# Substitutions in a minibinder against an Enterobacter SGNH/GDSL hydrolase

The target is an SGNH/GDSL hydrolase family protein from Enterobacter.

Target sequence: MGYALSTNGSVTSNASYFVTDFIQVAPLTTYICNKASNVVCCYDVNLKNIDVLSIHTNTPFTTPASAAFIRMHATPLNTADVLMVLHGNEMPSDYVPFGAPNKQDIEYVQAIKDVCSLFSVPVCDLFNESGVNLYNLSVFTLDNLHPNDVGAERISHNLVQQFNTVL

Starting binder sequence: QYFDIDDSEGALDIILEFFKKSGYEYDILFENENTIRVKLEDNDEKVLEKVAKALVEKFKEKGFKNFKIEKGKDSLIIRIR

Backbone model:
């Protein structure tokens, strides 16, 4: 990382910014981004630079007519953040970046379920639905972490049951 | 209208609006979040002075408080506090 984007689409060495690859978009369509960008270049299907926008964190923006791609620069992300450019006019509430150190496992499980629901992807939630929990770890685990044979059978039964339901 | 603008994205919108209507060939680059370089193809000293004065008036019209426009060899340098 270490490139800046100019308004004519040129990319130059610059330690303060990173520049994205071309991100596919639809024309006249509202998106929202979790990073501010003072230079967002808009391109048509032939990669001709047709417009330039500035965008603000978590604030909707609308692509121009004929837009097929955008490219942007932003200040570097820390390791806990992911750049997100989403269709719509609201950022998902309670987004938890990958690797956020202050979140408990249950919060990560819920975030996975929320993302899958957003994209209509079915979820097999073994964390909440396997029947293995803090109160029965001595029955189902070797060391309060790794499943024993009984725990492995419980988890396997739950998986088979869930696959039979969705098939 | 009160503006407390210390935000380089707001400055770019004003600069783009000015240059898109101007007929000048231009390119705009952020050197950092507070420093904007505007390169002009026609970079004669008189042209740079004229454009700088017009940009000062445009920023004042939009309520910008803390800015400084400097002339470089082939560009204008806009600093926003």
């Amino acid at each position: 990382m270490g490139y800046a984007l100019s308004t004519n689409g040129s990319v130059t060495s610059n330690a303060s910014y990173f520049v994205t690859d071309f991100i596919q978009v639809a024309p006249l369509t509202t998106y929202i981004c979790n990073k501010a960008s003072n230079v967002v270049c808009c391109y048509d299907v032939n990669l001709k630079n047709i417009d330039v926008l500035s965008i603000h964190t978590n604030t909707p923006f609308t692509t121009p007519a004929s837009a097929a791609f955008i490219r942007m620069h932003a200040t570097p992300l820390n390791t806990a953040d992911v750049l997100m450019v989403l269709h719509g006019n609201e950022m998902p509430s309670d987004y938890v970046p990958f690797g956020a150190p202050n979140k408990q496992d249950i919060e990560y499980v819920q975030a996975i379920k929320d993302v899958c629901s957003l994209f209509s992807v079915p979820v097999c939630d073994l964390f909440n639905e396997s029947g293995v929990n803090l109160y029965n770890l001595s029955v189902f685990t070797l060391d309060n972490l790794h499943p024993n044979d009984v725990g492995a059978e419980r988890i396997s039964h739950n998986l088979v049951q869930q696959f039979n339901t969705v098939l | 209208q009160y503006f407390d603008i210390d935000d380089s994205e707001g400055a770019l919108d004003i600069i783009l609006e000015f240059f898109k209507k101007s007929g000048y060939e231009y390119d705009i680059l952020f050197e950092n979040e507070n420093t904007i370089r505007v390169k002009l193809e026609d970079n004669d000293e008189k042209v740079l002075e004229k454009v700088a004065k017009a940009l000062v008036e445009k920023f004042k019209e939009k309520g910008f408080k803390n800015f400084k426009i400097e002339k470089g060899k082939d560009s204008l340098i806009i600093r926003i506090r």

All structures and binding outcomes described here come from prediction rather than measurement.

## Variant 1: Asp27Ile

Asp27, in the binder's first strand, hydrogen-bonds to target Ser6, Thr7 and Asn8, including the backbone of the latter two. Predicted binding strength is lower for Asp27Ile than for the parent, the best design so far and here the starting sequence. The variant cannot be placed reliably on the target, probably because a hydrocarbon side chain cannot replace those hydrogen bonds.

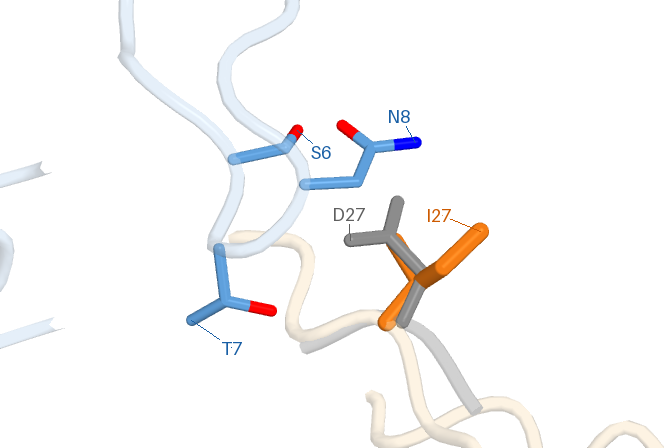
Asp27Ile, with the old side chain in gray, the new one in orange and target Ser6, Thr7 and Asn8 in blue. These views use one predicted model apiece and draw its polar contacts as dashes; some don't hold up in repeat predictions, and the text doesn't count them.

## Variant 2: Asp27Glu

Asp27Glu keeps the carboxylate that engages target Ser6, Thr7 and Asn8 but extends it by one methylene. The substitution is predicted to be unfavorable for binding. No dependable binding mode emerges, suggesting that in this parent the reach of the side chain matters as well as its charge.

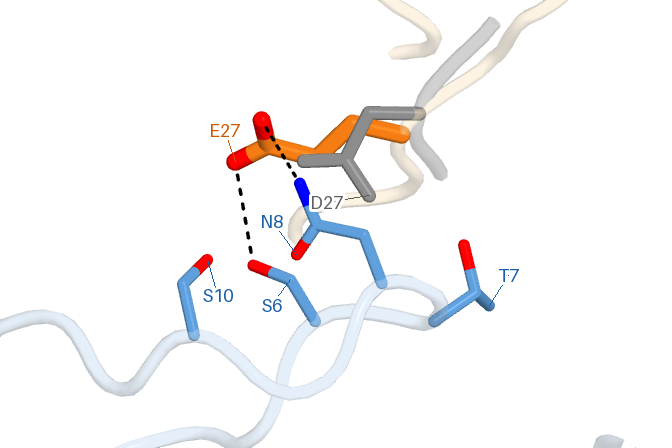
Asp27Glu beside target Ser6, Thr7, Asn8 and Ser10.

## Variant 3: Asp27Leu

Asp27Leu exchanges the same partner of target Ser6, Thr7 and Asn8 for a nonpolar residue of similar shape. The computed result is a loss for binding. The binder's placement is again uncertain, consistent with a need for hydrogen-bond acceptors here, and the starting design remains the parent.

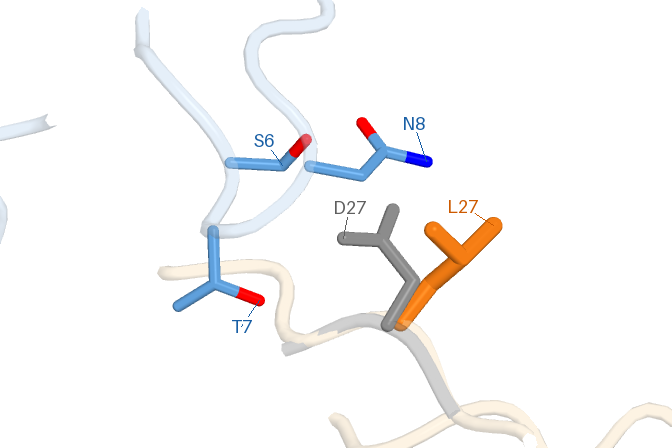
Asp27Leu superposed on the parent complex, with target Ser6, Thr7 and Asn8.

## Variant 4: Phe30Tyr

Binder Phe30, further along the first strand, rests against target Tyr17, Asn38, Val39 and His73. Modeling suggests that with Phe30Tyr the binder gains affinity. The new ring retains all of these neighbors except Asn38. Elsewhere, binder Leu12 gains contact with target Ser54, while binder Glu9 loses contact with target Asn38. The hydroxyl may suit this partly polar surface, but it forms no evident hydrogen bond, so the cause is unclear. Tyr30 is carried forward.

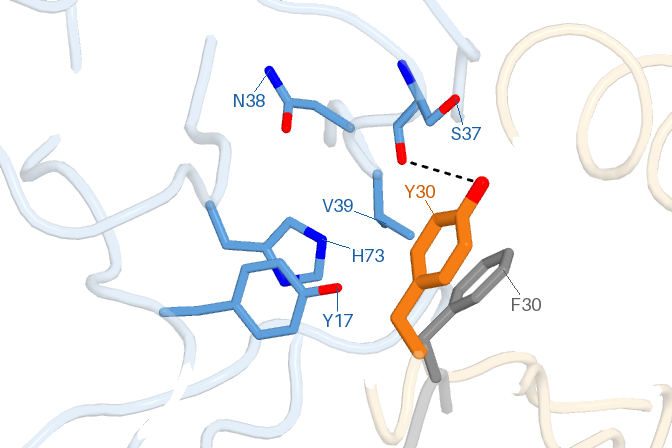
Phe30Tyr among target Tyr17, Asn38, Val39 and His73.

## Variant 5: Leu12His

Leu12, in the binder's first helix, lies against target Asn38, Val39 and Ser54. Predicted binding strength is far higher for Leu12His than for the parent. His12 both touches and hydrogen-bonds to target Asn38. Binder Leu16 gains contact with target Val52, and binder Glu33 gains packing and a hydrogen bond with target Tyr17, although binder Tyr30 loses target His73. Giving the Asn38 amide a polar partner plausibly helps to seat both helix and strand. This variant becomes the parent.

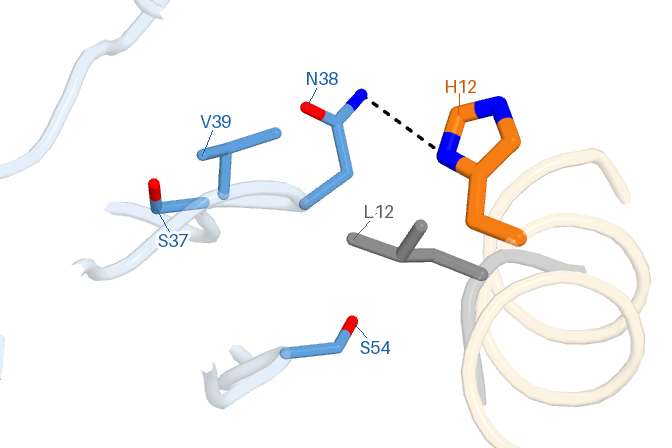
Leu12His beside target Ser37, Asn38, Val39 and Ser54.

## Variant 6: Glu9Pro

Glu9, in the same binder helix, contacts and hydrogen-bonds to target His56. Glu9Pro is predicted to be strongly unfavorable for binding. Proline makes no lasting target contact, and the binder shifts. Binder Tyr30 regains target His73, but binder Leu16 leaves target Leu53, and the backbone hydrogen bonds from binder Glu31 and Asn32 to target Asn14 and Tyr17 disappear. Proline removes a polar contact and may also distort the helix, which could explain the distant losses.

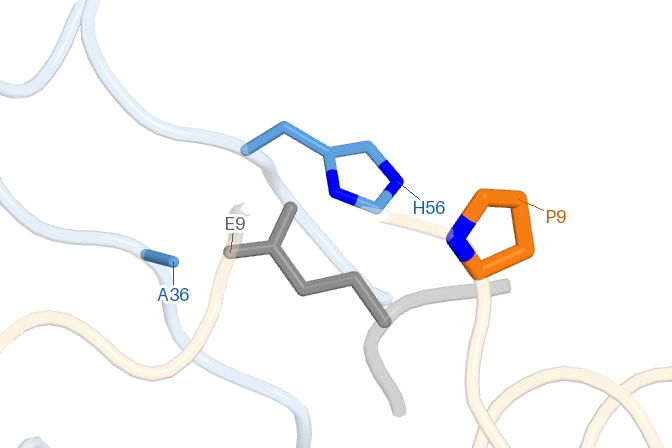
Glu9Pro near target Ala36 and His56.

## Variant 7: Asp27Glu

Asp27Glu is now made in the parent carrying His12 and Tyr30, where the aspartate still bonds to target Ser6, Thr7 and Asn8. The computed effect on binding is roughly neutral. Glu27 touches and hydrogen-bonds to Ser6 and Asn8 but gives up Thr7 and the bonds to the target backbone, while binder Asp13 gains contact with target His56. The improved interface elsewhere may accommodate a longer side chain that the starting design could not. The parent keeps Asp27.

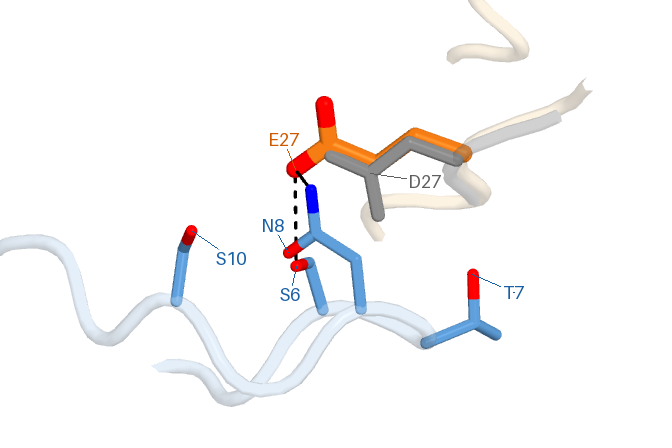
Asp27Glu with target Ser6, Thr7, Asn8 and Ser10.

## Variant 8: Tyr30Trp

Binder Tyr30 now sits against target Tyr17, Asn38 and Val39, and its backbone hydrogen-bonds to target Asn14. Modeling suggests that with Tyr30Trp the binder loses affinity. Tryptophan keeps the same packing partners and binder Lys20 gains contact with target Val52, but the bond to Asn14 is absent. The bulkier indole may nudge the strand out of its preferred position.

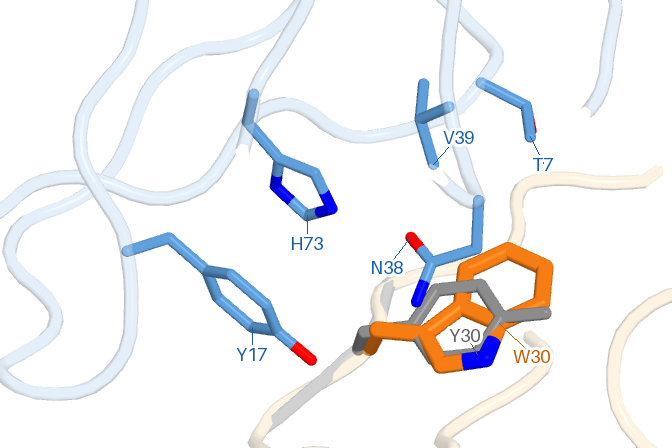
Tyr30Trp among target Thr7, Tyr17, Asn38, Val39 and His73.

## Variant 9: Glu9Lys/Tyr26Phe/Tyr30Arg

In the parent, Glu9 bonds to target His56, Tyr26 only grazes target Thr7, and Tyr30 covers target Tyr17, Asn38 and Val39. Predicted binding strength is far lower for Glu9Lys/Tyr26Phe/Tyr30Arg than for the parent. The complex is too uncertain for contacts to be assigned. Loss of the ring at position 30 is a plausible cause, but its effect cannot be separated from those of the other substitutions.

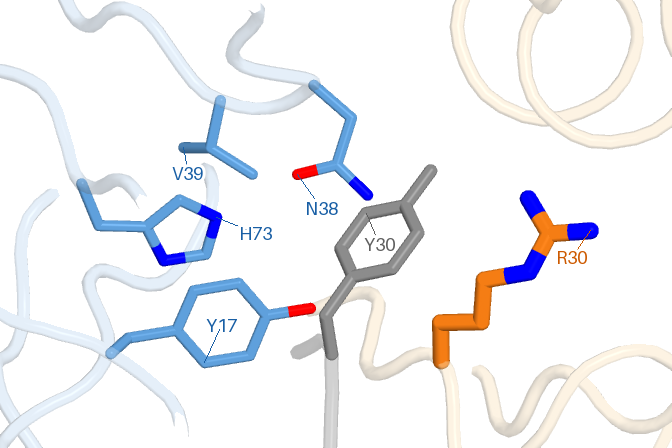
Tyr30Arg beside target Tyr17, Asn38, Val39 and His73.

## Variant 10: Ile28His

Ile28, in the binder's first strand, pairs backbone to backbone with target Thr7 and also leans against it. Ile28His is predicted to be highly detrimental to binding. No well-defined complex results. Histidine could in principle make the same backbone bonds, so the nonpolar, β-branched isoleucine may be what holds the strand in position for pairing.

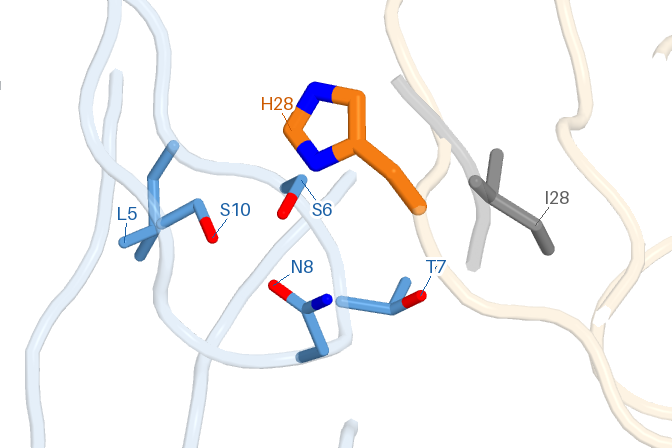
Ile28His overlaid on the parent complex, near target Leu5, Ser6, Thr7 and Asn8.

## Variant 11: Lys20Glu/Leu29Phe/Glu33Gln

Lys20, in the binder's first helix, forms a salt bridge with target Asp51 and bonds to the backbone of target Val52. Binder Leu29 touches target Ser6, and binder Glu33 engages target Tyr17 and Thr75. The computed result of Lys20Glu/Leu29Phe/Glu33Gln is a large loss for binding. The binder has no reliable orientation on the target. Repulsion between Glu20 and target Asp51 may contribute, although no variant isolates it.

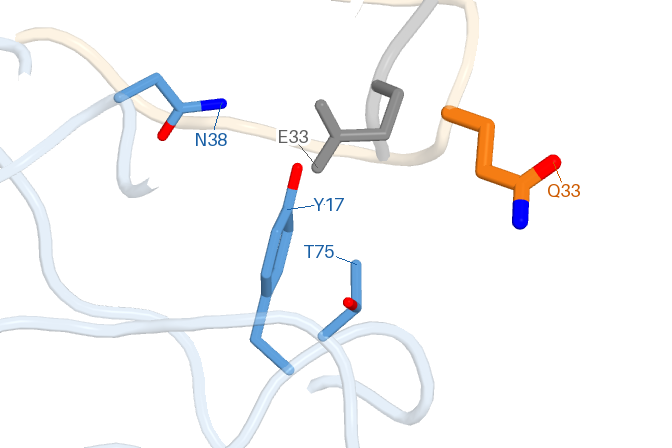
Glu33Gln superposed on the parent complex, with target Tyr17, Asn38 and Thr75.

## Variant 12: Glu33Tyr

Glu33, in the loop after the binder's first strand, hydrogen-bonds to target Tyr17 through both backbone and side chain, and lies against that residue and target Thr75. Modeling suggests that Glu33Tyr costs the binder affinity. The new tyrosine only brushes these residues, and binder Asn32 also loses its backbone bond to Tyr17. A bulky ring apparently cannot reproduce the polar contacts that hold this loop close.

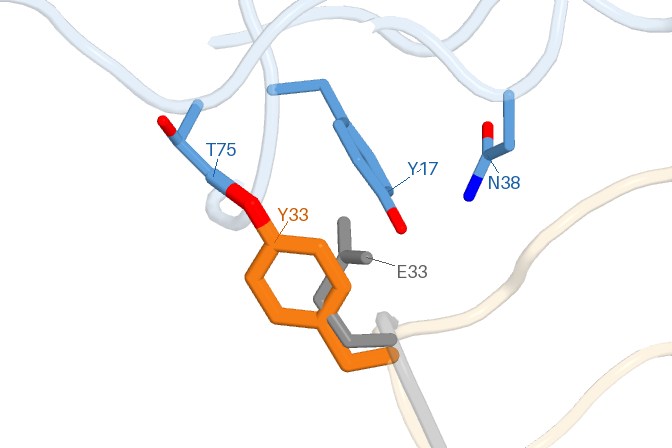
Glu33Tyr beside target Tyr17, Asn38 and Thr75.

## Variant 13: Asp13Ile/Asn32Gly/Glu33Asp

Asp13, in the binder's first helix, hydrogen-bonds to target Ser54 and His56, while binder Asn32 and Glu33 both bond to target Tyr17. Binding is expected to be far weaker for Asp13Ile/Asn32Gly/Glu33Asp than for the parent. No trustworthy interface emerges. Isoleucine removes hydrogen-bond acceptors, glycine adds flexibility and aspartate shortens the loop residue's reach, and any of these could contribute.

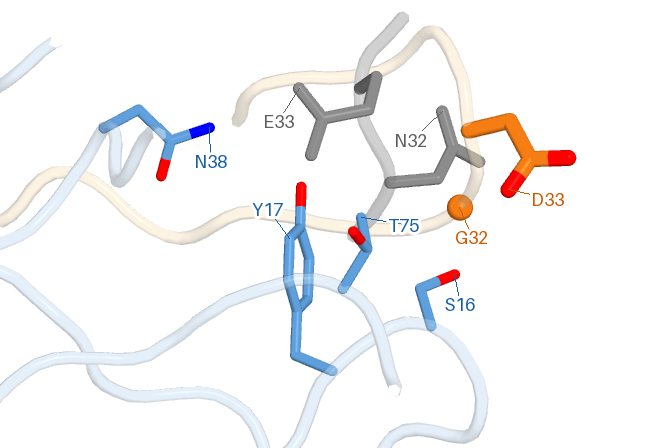
Asn32Gly and Glu33Asp overlaid on the parent complex, with target Ser16, Tyr17, Asn38 and Thr75.

## Variant 14: Asp6Tyr/Glu9Arg/Glu25Gln

Binder loop residues Asp6 and Glu25 make no persistent target contact, whereas Glu9 bonds to target His56. Asp6Tyr/Glu9Arg/Glu25Gln is predicted to be favorable for binding. Arg9 lies along target Asn38 and His56 and hydrogen-bonds to target Ser54 and the backbone of Ile55, while Tyr6 and Gln25 remain unengaged. Arginine's length and hydrogen-bond donors offer a possible explanation, but the substitutions also remove three negative charges, and none is tested alone. All three pass into the new parent.

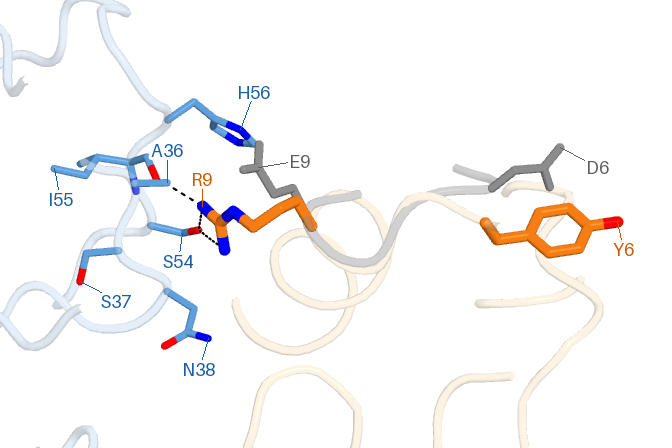
Glu9Arg and Asp6Tyr, shown with target Asn38, Ser54, Ile55 and His56.

## Variant 15: Glu31Ala

Glu31, in the binder's first strand, hydrogen-bonds through its backbone to target Asn14 and Ser16. By computation, Glu31Ala is a major loss for binding. The variant cannot be positioned with confidence. The contacts do not explain this result, since alanine retains the same backbone groups.

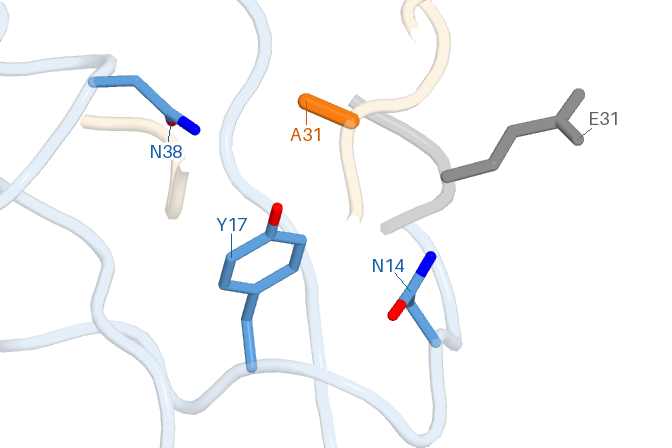
Glu31Ala superposed on the parent complex, near target Asn14, Tyr17 and Asn38.

## Variant 16: Leu16Ala/Tyr30Val/Glu31Ala

In the parent, Leu16 rests on target Val52, Leu53 and Ser54, Tyr30 meets target Tyr17, Asn38 and Val39, and the Glu31 backbone bonds to target Asn14 and Ser16. Modeling suggests that with Leu16Ala/Tyr30Val/Glu31Ala affinity falls sharply. The binding mode is unresolved. Smaller side chains at positions 16 and 30 probably reduce packing, but Glu31Ala already causes a large predicted loss alone, so their share is unknown.

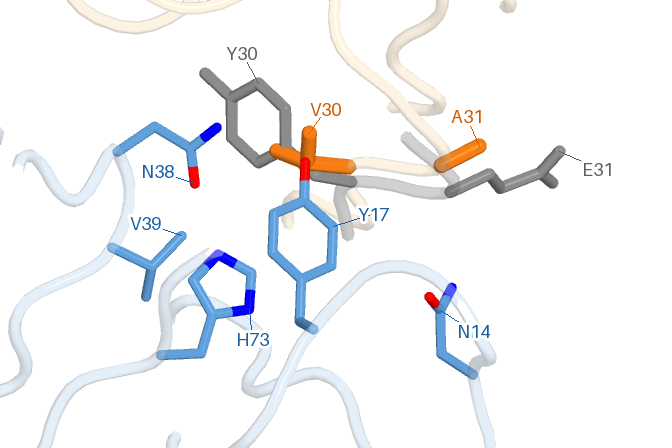
Tyr30Val and Glu31Ala overlaid on the parent complex, with target Asn14, Tyr17, Asn38, Val39 and His73.

## Variant 17: Lys20Tyr/Tyr26Arg/Ile28Gln

Binder Lys20 pairs with target Asp51, while binder Tyr26 skims target Thr7 and binder Ile28 bonds to its backbone. Predicted binding strength for Lys20Tyr/Tyr26Arg/Ile28Gln is far below that of the parent. No convincing arrangement of the two proteins is found. Removal of the salt bridge and of the isoleucine are both reasonable explanations, and this variant cannot distinguish them or exclude an effect of Arg26.

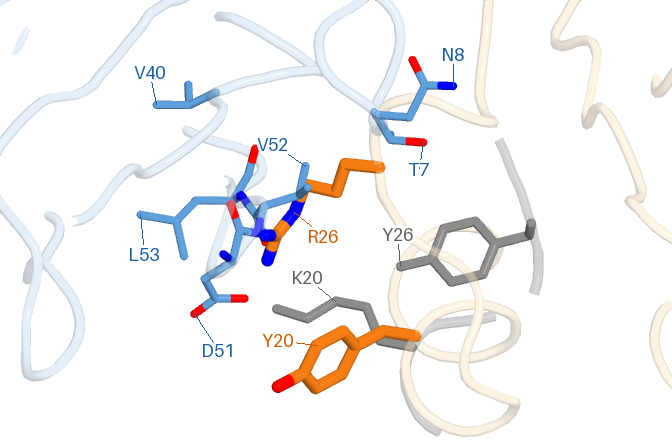
Lys20Tyr and Tyr26Arg superposed on the parent complex, with target Thr7, Asn8, Asp51 and Val52.

## Variant 18: Leu16Asp

Leu16Asp places a short, charged side chain where the binder's first helix meets target Val52, Leu53 and Ser54. The substitution is predicted to be very unfavorable for binding. The variant has no reliable placement, probably because it sacrifices hydrophobic packing and would shield a carboxylate from water with no countercharge. The parent keeps Leu16.

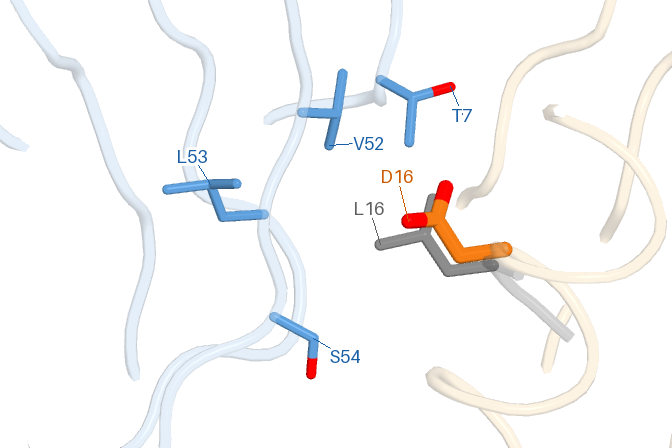
Leu16Asp overlaid on the parent complex, beside target Val52, Leu53 and Ser54.

## Final design

The best design overall is variant 14, which differs from the start by Asp6Tyr/Glu9Arg/Leu12His/Glu25Gln/Phe30Tyr. Its interface is modeled with confidence, and its predicted binding is far stronger than that of the starting design.

Final binder sequence: QYFDIYDSRGAHDIILEFFKKSGYQYDILYENENTIRVKLEDNDEKVLEKVAKALVEKFKEKGFKNFKIEKGKDSLIIRIR

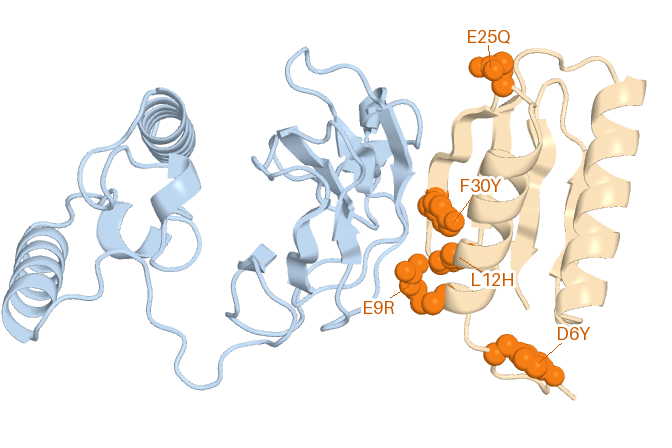
The final complex, with the target in pale blue, the binder in pale orange and side chains that differ from the start as orange spheres.

## What the target wants from a binder

The predictions favor a largely polar interface carried by the binder's first helix and first strand. On the helix, they favor histidine over leucine at position 12, where it can hydrogen-bond to target Asn38, and a long polar residue at position 9 near target His56. Arginine fills that role in the best design, although its benefit is not isolated. Position 16 is best kept hydrophobic against target Val52 and Leu53. Binder Asp13, facing target Ser54 and His56, and binder Lys20, facing target Asp51, also appear worth keeping, on the evidence of contacts and combined substitutions only.

Along the strand, the predictions favor preserving the backbone bonds to target Thr7, Asn14, Ser16 and Tyr17, together with the side chains of binder Ile28 and Glu31. Position 27 calls for a carboxylate facing target Ser6 to Asn8, with aspartate the safer choice because glutamate is tolerated only in an improved parent. Tyrosine is preferred to phenylalanine or tryptophan at position 30, and glutamate to tyrosine at loop position 33. The predictions argue against proline at 9, aspartate at 16, aliphatic residues at 27, histidine at 28 and alanine at 31. That last case cautions that a residue seen to contact the target only through its backbone is not necessarily free to change.